The target is a nitroreductase from Clostridium.

Target sequence: MNETLKNIRNRRSTRAFLPEQLNDTDVQDIIEAGIYSPSATNNQPWHFTVIQRKDIIDRLNDAFKNIASKSENEYIRRFADNEKFHVFYNAPTVVLVSGDKNNEAASVDCAAATENMCIAAESLEIGGCWIGLIAHLLNSEEGAEWVKELEIPEGFRQIHALCLGYKKIQVTNAPKRKENTVNYIK

Starting minibinder: MSEEMKELIQLIEEVKKKFPDDPDEGYYVFSLLIMLFGNVVDDDDYQLYYEAEQAYQEYYYKKKYQ

In silico complex, binder last:
């Protein structure tokens, strides 16, 4: 099995990160993998905001928890009630992935870019985890000040985030794959 | 096993009891619990945490597609 196939099979959602920051070259390689992703008509409808400042990451977590604390759903309120919880799992690098809001393929194209970044990260022995919950904050009215502070361009909506960091714990078992998801026409 | 991991196990069983005929709502609540406990459980419990996630995914498939 070649290295590409090995990395695809080995990639996991990493939810425990070491505090050490990633080196600049590895981050650049991961982002470049996203930039080189295919897109509908080659529109490349993405924007990547790389956050490596712990104070900003922690403030985003606090803002998320403030919204969660106001939820009528008891399970959502638990995110705010638990002091140990961090929406980015304390990852030292967070990539916010934004899509052109006027492009109907933007969310699909951004997902492809994010998965390319995940495979690139695995090839560098860097863990990754998609975070969808933060997009709810950043696309809300309360998120407008964040979008400005993070310098996300006008005309973009937030799709998700990618947490990146060295793996604190190595997870070796893959989740069981569902059967009967493939048919052949031969 | 830590108190946080014991709490996660208990909450997962409560979800199964609360949504026995609504596997999609049960899975949504389960996913919130997994996200919550991902950096809350002790490092020594992380393998058990991961196994619990996989076990619920198998439970969900049986409820949804069987």
């Amino acid at each position: 099995m070649n290295e590409t196939l090995k990395n695809i099979r080995n990639r996991r959602s990493t939810r425990a990160f070491l505090p050490e920051q990633l080196n600049d070259t590895d981050v650049q390689d991961i982002i470049e993998a996203g930039i080189y992703s295919p897109s509908a008509t080659n529109n490349q409808p993405w924007h990547f905001t790389v956050i490596q400042r712990k104070d900003i990451i922690d403030r985003l977590n606090d803002a998320f928890k403030n919204i969660a604390s106001k939820s009528e759903n008891e399970y959502i309120r638990r995110f705010a009630d638990n002091e140990k919880f961090h929406v980015f799992y304390n990852a030292p690098t967070v990539v916010l992935v934004s899509g052109d809001k006027n492009n109907e393929a933007a969310s699909v194209d951004c997902a492809a870019a994010t998965e390319n970044m995940c495979i690139a990260a695995e090839s560098l022995e860097i863990g990754g985890c998609w975070i969808g919950l933060i997009a709810h904050l950043l696309n809300s009215e309360e998120g407008a000040e964040w979008v400005k502070e993070l310098e996300i361009p006008e005309g973009f909506r937030q799709i998700h985030a990618l947490c990146l960091g060295y793996k604190k714990i190595q997870v070796t078992n893959a989740p069981k794959r569902k059967e009967n998801t493939v048919n052949y026409i031969k | 096993m830590s108190e946080e991991m014991k709490e996660l196990i208990q909450l997962i069983e409560e979800v199964k009891k609360k949504f026995p005929d609504d596997p999609d709502e049960g899975y949504y609540v389960f996913s919130l619990l997994i996200m919550l406990f991902g950096n809350v459980v002790d490092d020594d419990d992380y393998q058990l945490y991961y196994e619990a996630e996989q076990a619920y995914q198998e439970y969900y498939y049986k409820k949804k597609y069987q």

Nothing here is measured in a lab: the structures and outcomes are all computed predictions.

## Trial 1: V29A, Q54D

Say we engineer V29A and Q54D into the starting binder. Gain, loss, or no real change in binding?

Prediction: a large gain.

In the binder's second helix, A29 keeps valine's contact with target Y75, and binder V15 and L33 now join it. The smaller side chain may let that ring settle between the first two helices. In the third helix, D54 only grazes target P175, where glutamine packed, and binder Y61 loses target K178. Neither swap can be credited alone. Both carry forward into the parent, the best design so far, on which the next trial builds.

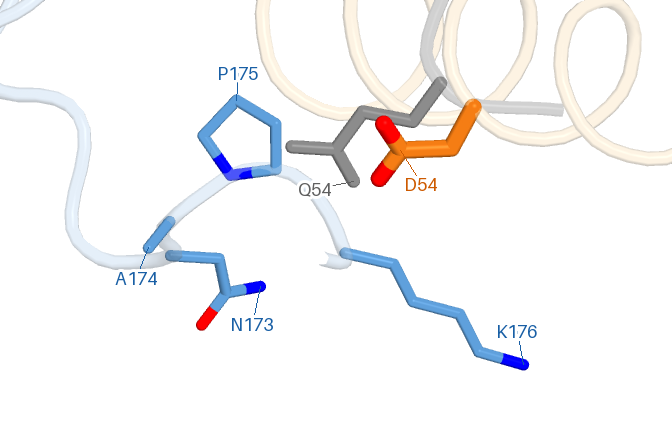
Q54D beside target P175 and K176, with the old side chain gray, the new one orange and target residues blue. The close-ups each come from a single predicted structure, whose polar contacts are dashed; the discussion ignores those that don't recur across predictions.

## Trial 2: Y49E

Would you expect Y49E to loosen the binder's hold on the target?

Prediction: yes, it loosens greatly.

Binder Y49, in the third helix, only brushes target R15. Glutamate might seem a natural partner for arginine, but the variant cannot be placed on the target with confidence. The tyrosine may matter more than its light contact suggests, and the parent keeps it.

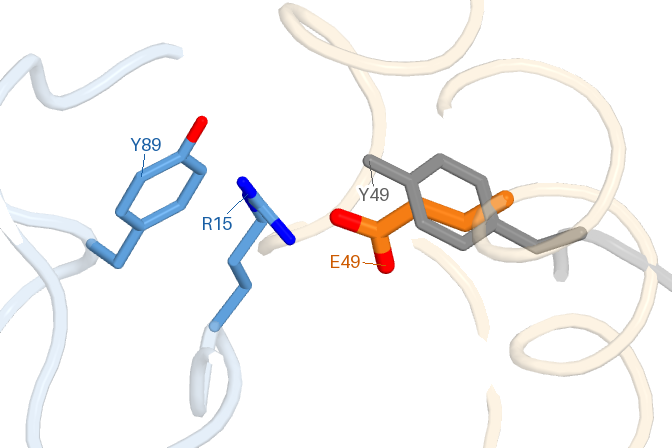
Y49E with target R15 and Y89.

## Trial 3: L11W, Y28M, L36Y

Is the variant with L11W, Y28M and L36Y predicted to be the better binder?

Prediction: no, far worse.

In the first helix, W11 keeps leucine's contact with target R78 and adds Y75. Binder M28 loses tyrosine's faint touch on target N73 and I76. Binder Y36 meets target R78, F79, N82 and F85 as leucine did, adding a hydrogen bond to N82. The larger rings may crowd the interface despite their added contacts. The parent stays.

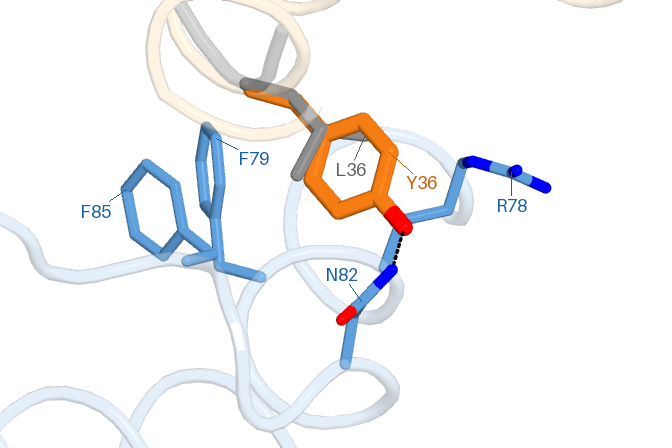
L36Y among target R78, F79, N82 and F85.

## Trial 4: E7R, F19H, D43S

Suppose we introduce E7R, F19H and D43S. Does binding rise, fall or hold steady?

Prediction: it falls sharply.

E7R puts a positive charge close to target R78. In the third helix, S43 still touches target I169 but gives up aspartate's salt bridge to K168. Binder loop residue 19 skims target Y75 either way. Poorer charge matching is a plausible cause, and none of the swaps is kept.

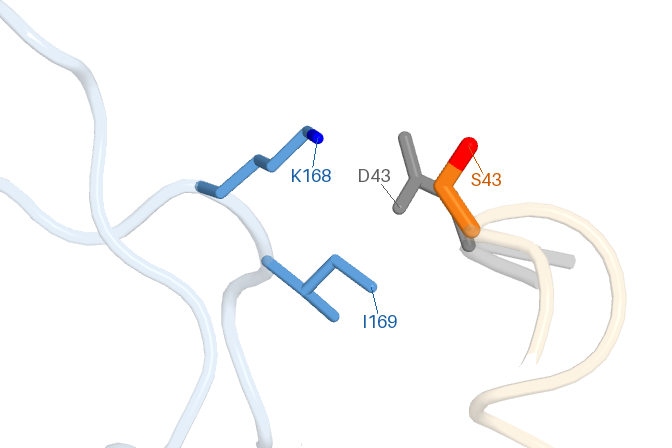
D43S beside target K168 and I169.

## Trial 5: N39L, D43L

Would N39L with D43L weaken the binder's grip?

Prediction: yes, by a large margin.

In the second helix, L39 extends asparagine's contact with target Y89 to F85 and H86, while L43 loses the salt bridge to target K168. The binder shifts, breaking its first helix's salt bridges to target K84 and E74. Leucine may be too bulky at 39, though the lost charge at 43 could also contribute. The parent stands.

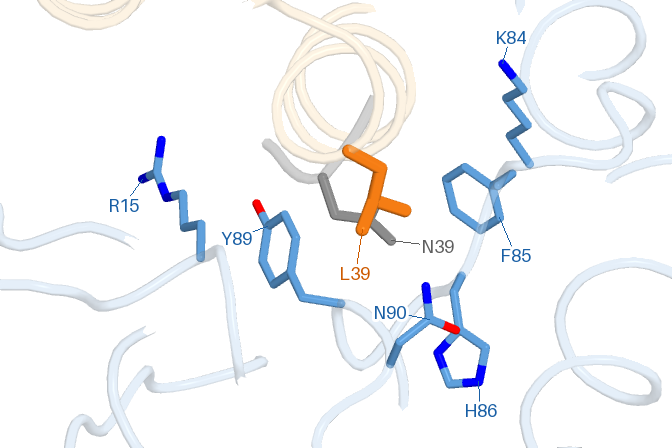
N39L near target F85, H86 and Y89.

## Trial 6: E4D, M35E, D54N

Do E4D, M35E and D54N make a better binder?

Prediction: no, a comparable one.

Binder D4 preserves the salt bridge to target K84, and N54 stays at the fringe near target P175. Like methionine, E35 lies against target F79 and L133, and its backbone hydrogen bond to Y89 survives. A charge beside such greasy residues could be costly, but the preserved contacts may explain the tolerance. The parent is unchanged.

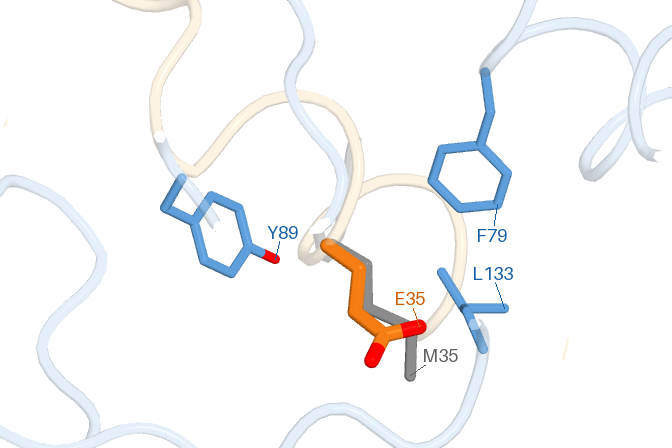
M35E with target F79, Y89 and L133.

## Trial 7: L36F

Say we make L36F alone. Gain, loss, or no real change?

Prediction: a loss.

Phenylalanine meets the same target residues as leucine: R78, F79, N82 and F85. Nearby, binder E7 gains a salt bridge to target R78, but binder L11 loses its packing there. The site seems to suit leucine's shape better than a broad, rigid ring, so L36 stays.

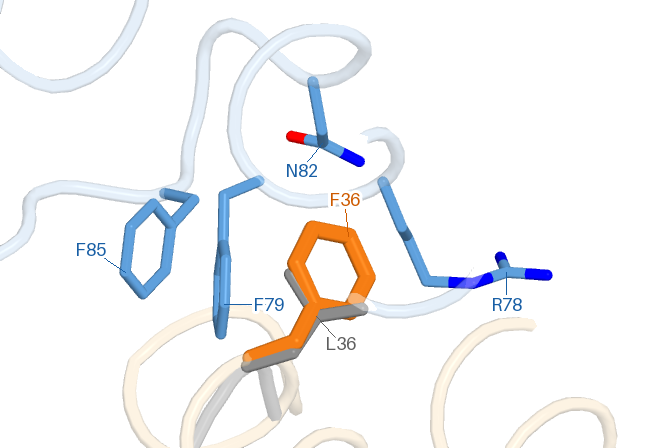
L36F among target R78, F79, N82 and F85.

## Trial 8: M35L, L36M

Would you expect M35L and L36M to loosen the hold?

Prediction: yes, it loosens.

These second-helix neighbours trade side chains yet keep their partners, including target F79 and L133 at 35 and target F79 and F85 at 36. The contacts do not explain the drop, though branched leucine and flexible methionine may fill each space differently. Neither swap carries forward.

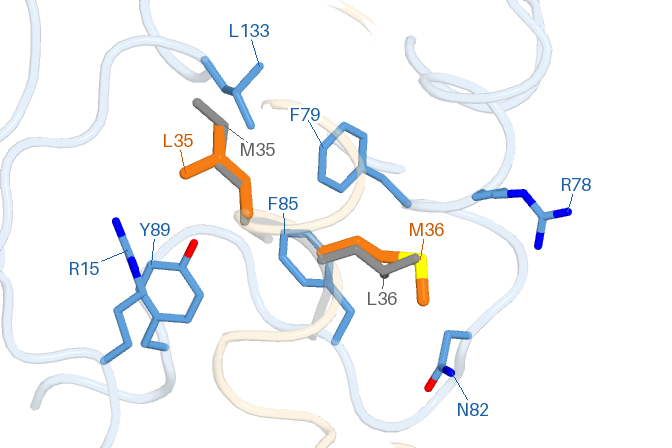
L36M and M35L around target F79, F85, Y89 and L133.

## Trial 9: I34N

Is the I34N variant predicted to bind better?

Prediction: no, about the same.

Isoleucine and asparagine both just reach target R15 from the second helix, and binder Y49 gains a hydrogen bond to that arginine. Position 34 is probably too peripheral for this change in polarity to matter. The parent keeps I34.

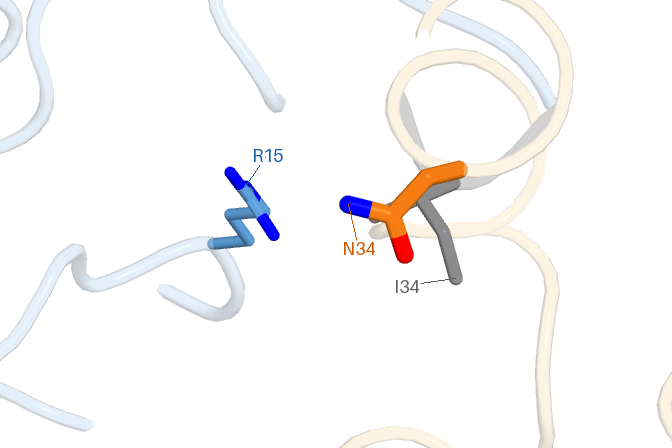
I34N near target R15.

## Trial 10: E4R, L33W

Suppose we build in E4R and L33W. What happens to binding?

Prediction: a large loss.

Reversing the charge at binder position 4 removes the salt bridge to target K84. Binder W33 reaches target R78 as well as Y75, but binder L11 and V15 lose their respective contacts with those residues. Tryptophan may be displacing useful packing, although either swap could be responsible. Both are dropped.

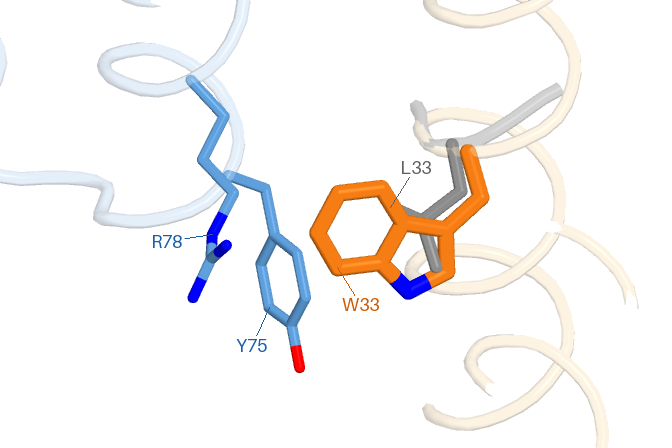
L33W against target Y75 and R78.

## Trial 11: A29W, L32V, M35H

Would A29W, L32V and M35H slacken the binder's hold?

Prediction: yes, greatly.

All three sit in the second helix. W29 leaves target Y75 for N73, and V32 keeps target I76 but loses Y75 and F79. H35 also loses target F79, while gaining F85, Y89 and I131. Pulling away from Y75 and F79 probably costs more than the new contacts return. The parent remains.

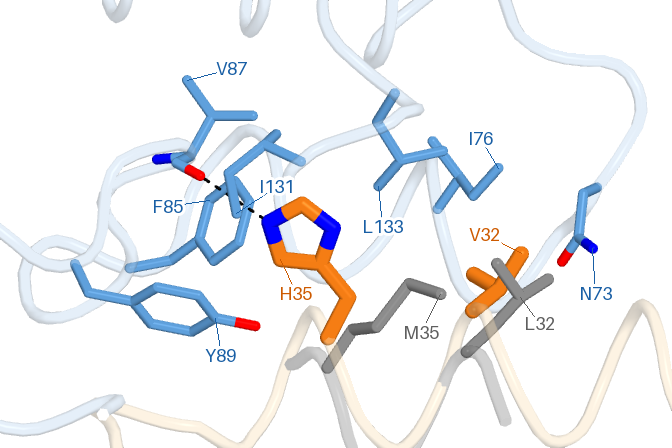
M35H and L32V with target I76, F85, Y89, I131 and L133.

## Trial 12: L11Y, A29I

Does the variant with L11Y and A29I come out as the better binder?

Prediction: no, worse.

Binder Y11 still rests on target R78, and I29 on target Y75. However, binder V15 loses Y75, binder L32 loses target I76, and the salt bridge from binder K18 to target E74 breaks. Extra bulk may hold the helices away from this patch. Neither swap is kept.

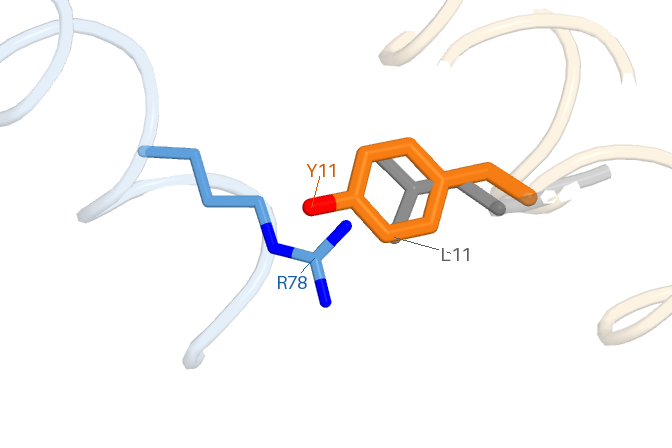
L11Y against target R78.

## Trial 13: L11F, Y46F

Say we combine L11F with Y46F. Gain, loss, or no real change?

Prediction: a loss.

Binder F11 packs against target R78 as leucine did, and F46, in the third helix, retains target A16 and I169. The contacts offer no explanation. Every aromatic tried at 11 has accompanied a predicted loss, but always with other swaps, so the missing hydroxyl at 46 could also matter. The parent stays.

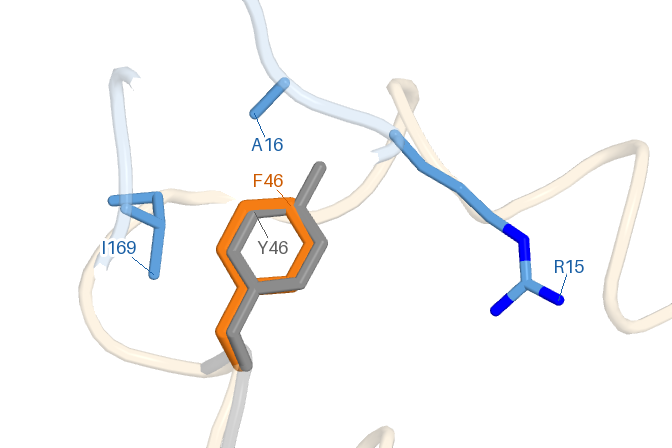
Y46F with target R15, A16 and I169.

## Trial 14: A29G, L36A, Y49V

Would you expect A29G, L36A and Y49V to loosen the grip?

Prediction: yes, severely.

Binder G29 hardly reaches target Y75. A36 keeps target F79 but loses R78, N82 and F85, and V49 gives up the faint contact with target R15. Trimming these side chains probably leaves gaps, and glycine may also destabilize the helix. All three swaps are discarded.

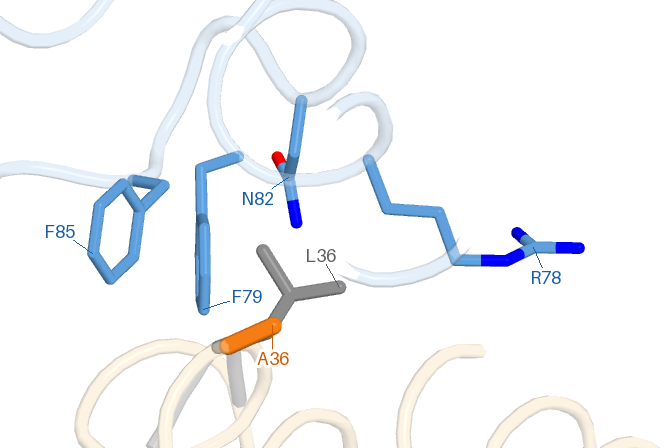
L36A with target R78, F79, N82 and F85.

## Trial 15: N39G

Is N39G predicted to give the better binder?

Prediction: yes, better.

Asparagine packed against target Y89, whereas glycine only grazes Y89 and R15, and binder V40 loses target N82. Contacts alone do not account for the gain. Space may be tight here, or glycine may ease the backbone's turn at the end of the second helix. Either idea fits the leucine result in trial 5. N39G joins the parent.

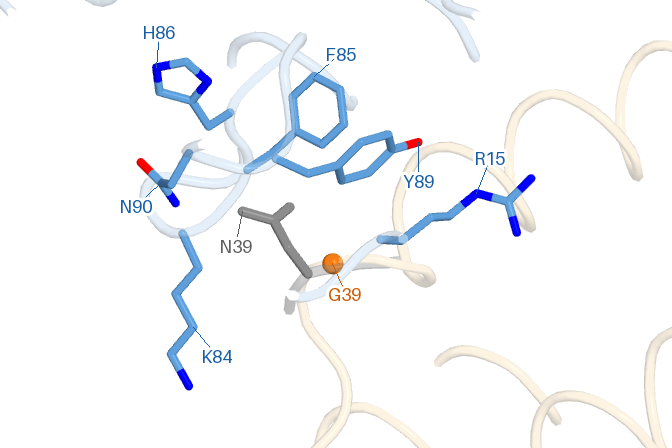
N39G near target R15 and Y89.

## Trial 16: D22N, D43E

Suppose we add D22N and D43E. Does binding rise, fall or hold steady?

Prediction: it holds about steady.

Binder loop residue 22 has no lasting target contact in either form. Binder E43 keeps target I169 but loses the salt bridge to K168. That bridge therefore looks dispensable, at least while 43 stays acidic. The parent does not change.

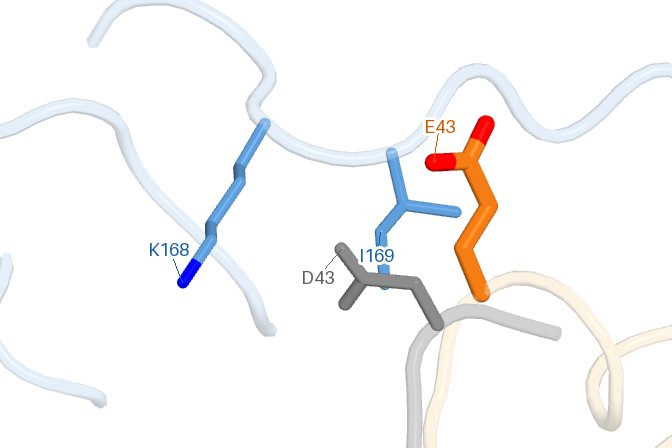
D43E beside target K168 and I169.

## Trial 17: E4D, D43E, Y61W

Would E4D, D43E and Y61W loosen the binder's hold?

Prediction: no, they tighten it.

Binder D4 keeps the salt bridge to target K84, and E43 again touches target I169 without bridging to K168. Late in the third helix, W61 packs against target K178, where tyrosine had no steady contact. Binder Y65 gains a hydrogen bond to K178, and binder E7 a salt bridge to target R78.

E4D and D43E each appeared in a neutral combination earlier, so tryptophan lying along the lysine's carbon chain is the likeliest contributor, though it is never tested alone. All three swaps are kept.

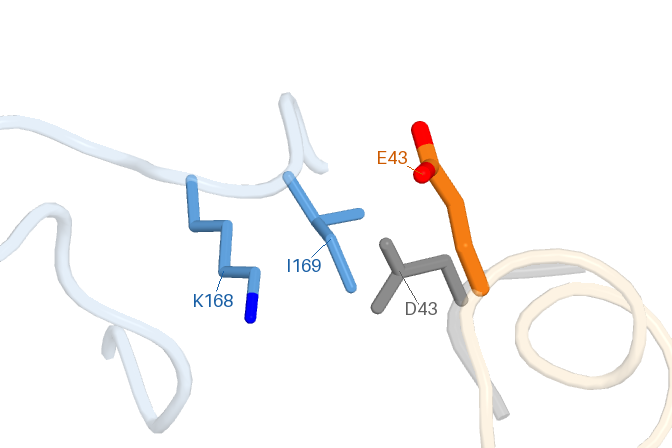
D43E with target K168 and I169.

## What this target wants

The best design overall carries E4D, V29A, N39G, D43E, Q54D and Y61W. It is predicted to bind far better than the starting binder, with a confidently modelled interface.

Final sequence: MSEDMKELIQLIEEVKKKFPDDPDEGYYAFSLLIMLFGGVVDEDDYQLYYEAEDAYQEYYWKKKYQ

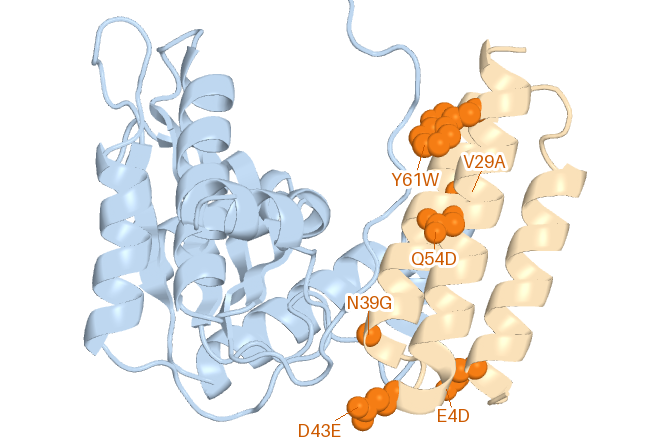
The final complex, with the target pale blue, the binder pale orange and side chains that differ from the start as orange spheres.

The predictions favor closely fitted nonpolar side chains around target Y75, R78, F79 and F85. Binder V15, A29, L32 and L33 surround Y75, L11 rests on R78, and M35 and L36 cover F79, with V40 against F85. Leucine fares best among the residues tried at 36, and glycine at 39.

Around this core, the predictions favor complementary charges: acids at binder 4, 7 and 58 for target K84, R78 and K176, and binder K18 for target E74. Aromatics suit the third helix, with Y46 on target I169, Y49 at R15, Y50 on V171, and W61 and Y65 on K178.

The predictions argue most directly against phenylalanine at binder 36 and glutamate at 49. Combined swaps also caution against bulk at 11, 29, 33 and 39, arginine at 4 or 7, losing the acid at 43, and trimming the leucines at 32 and 36.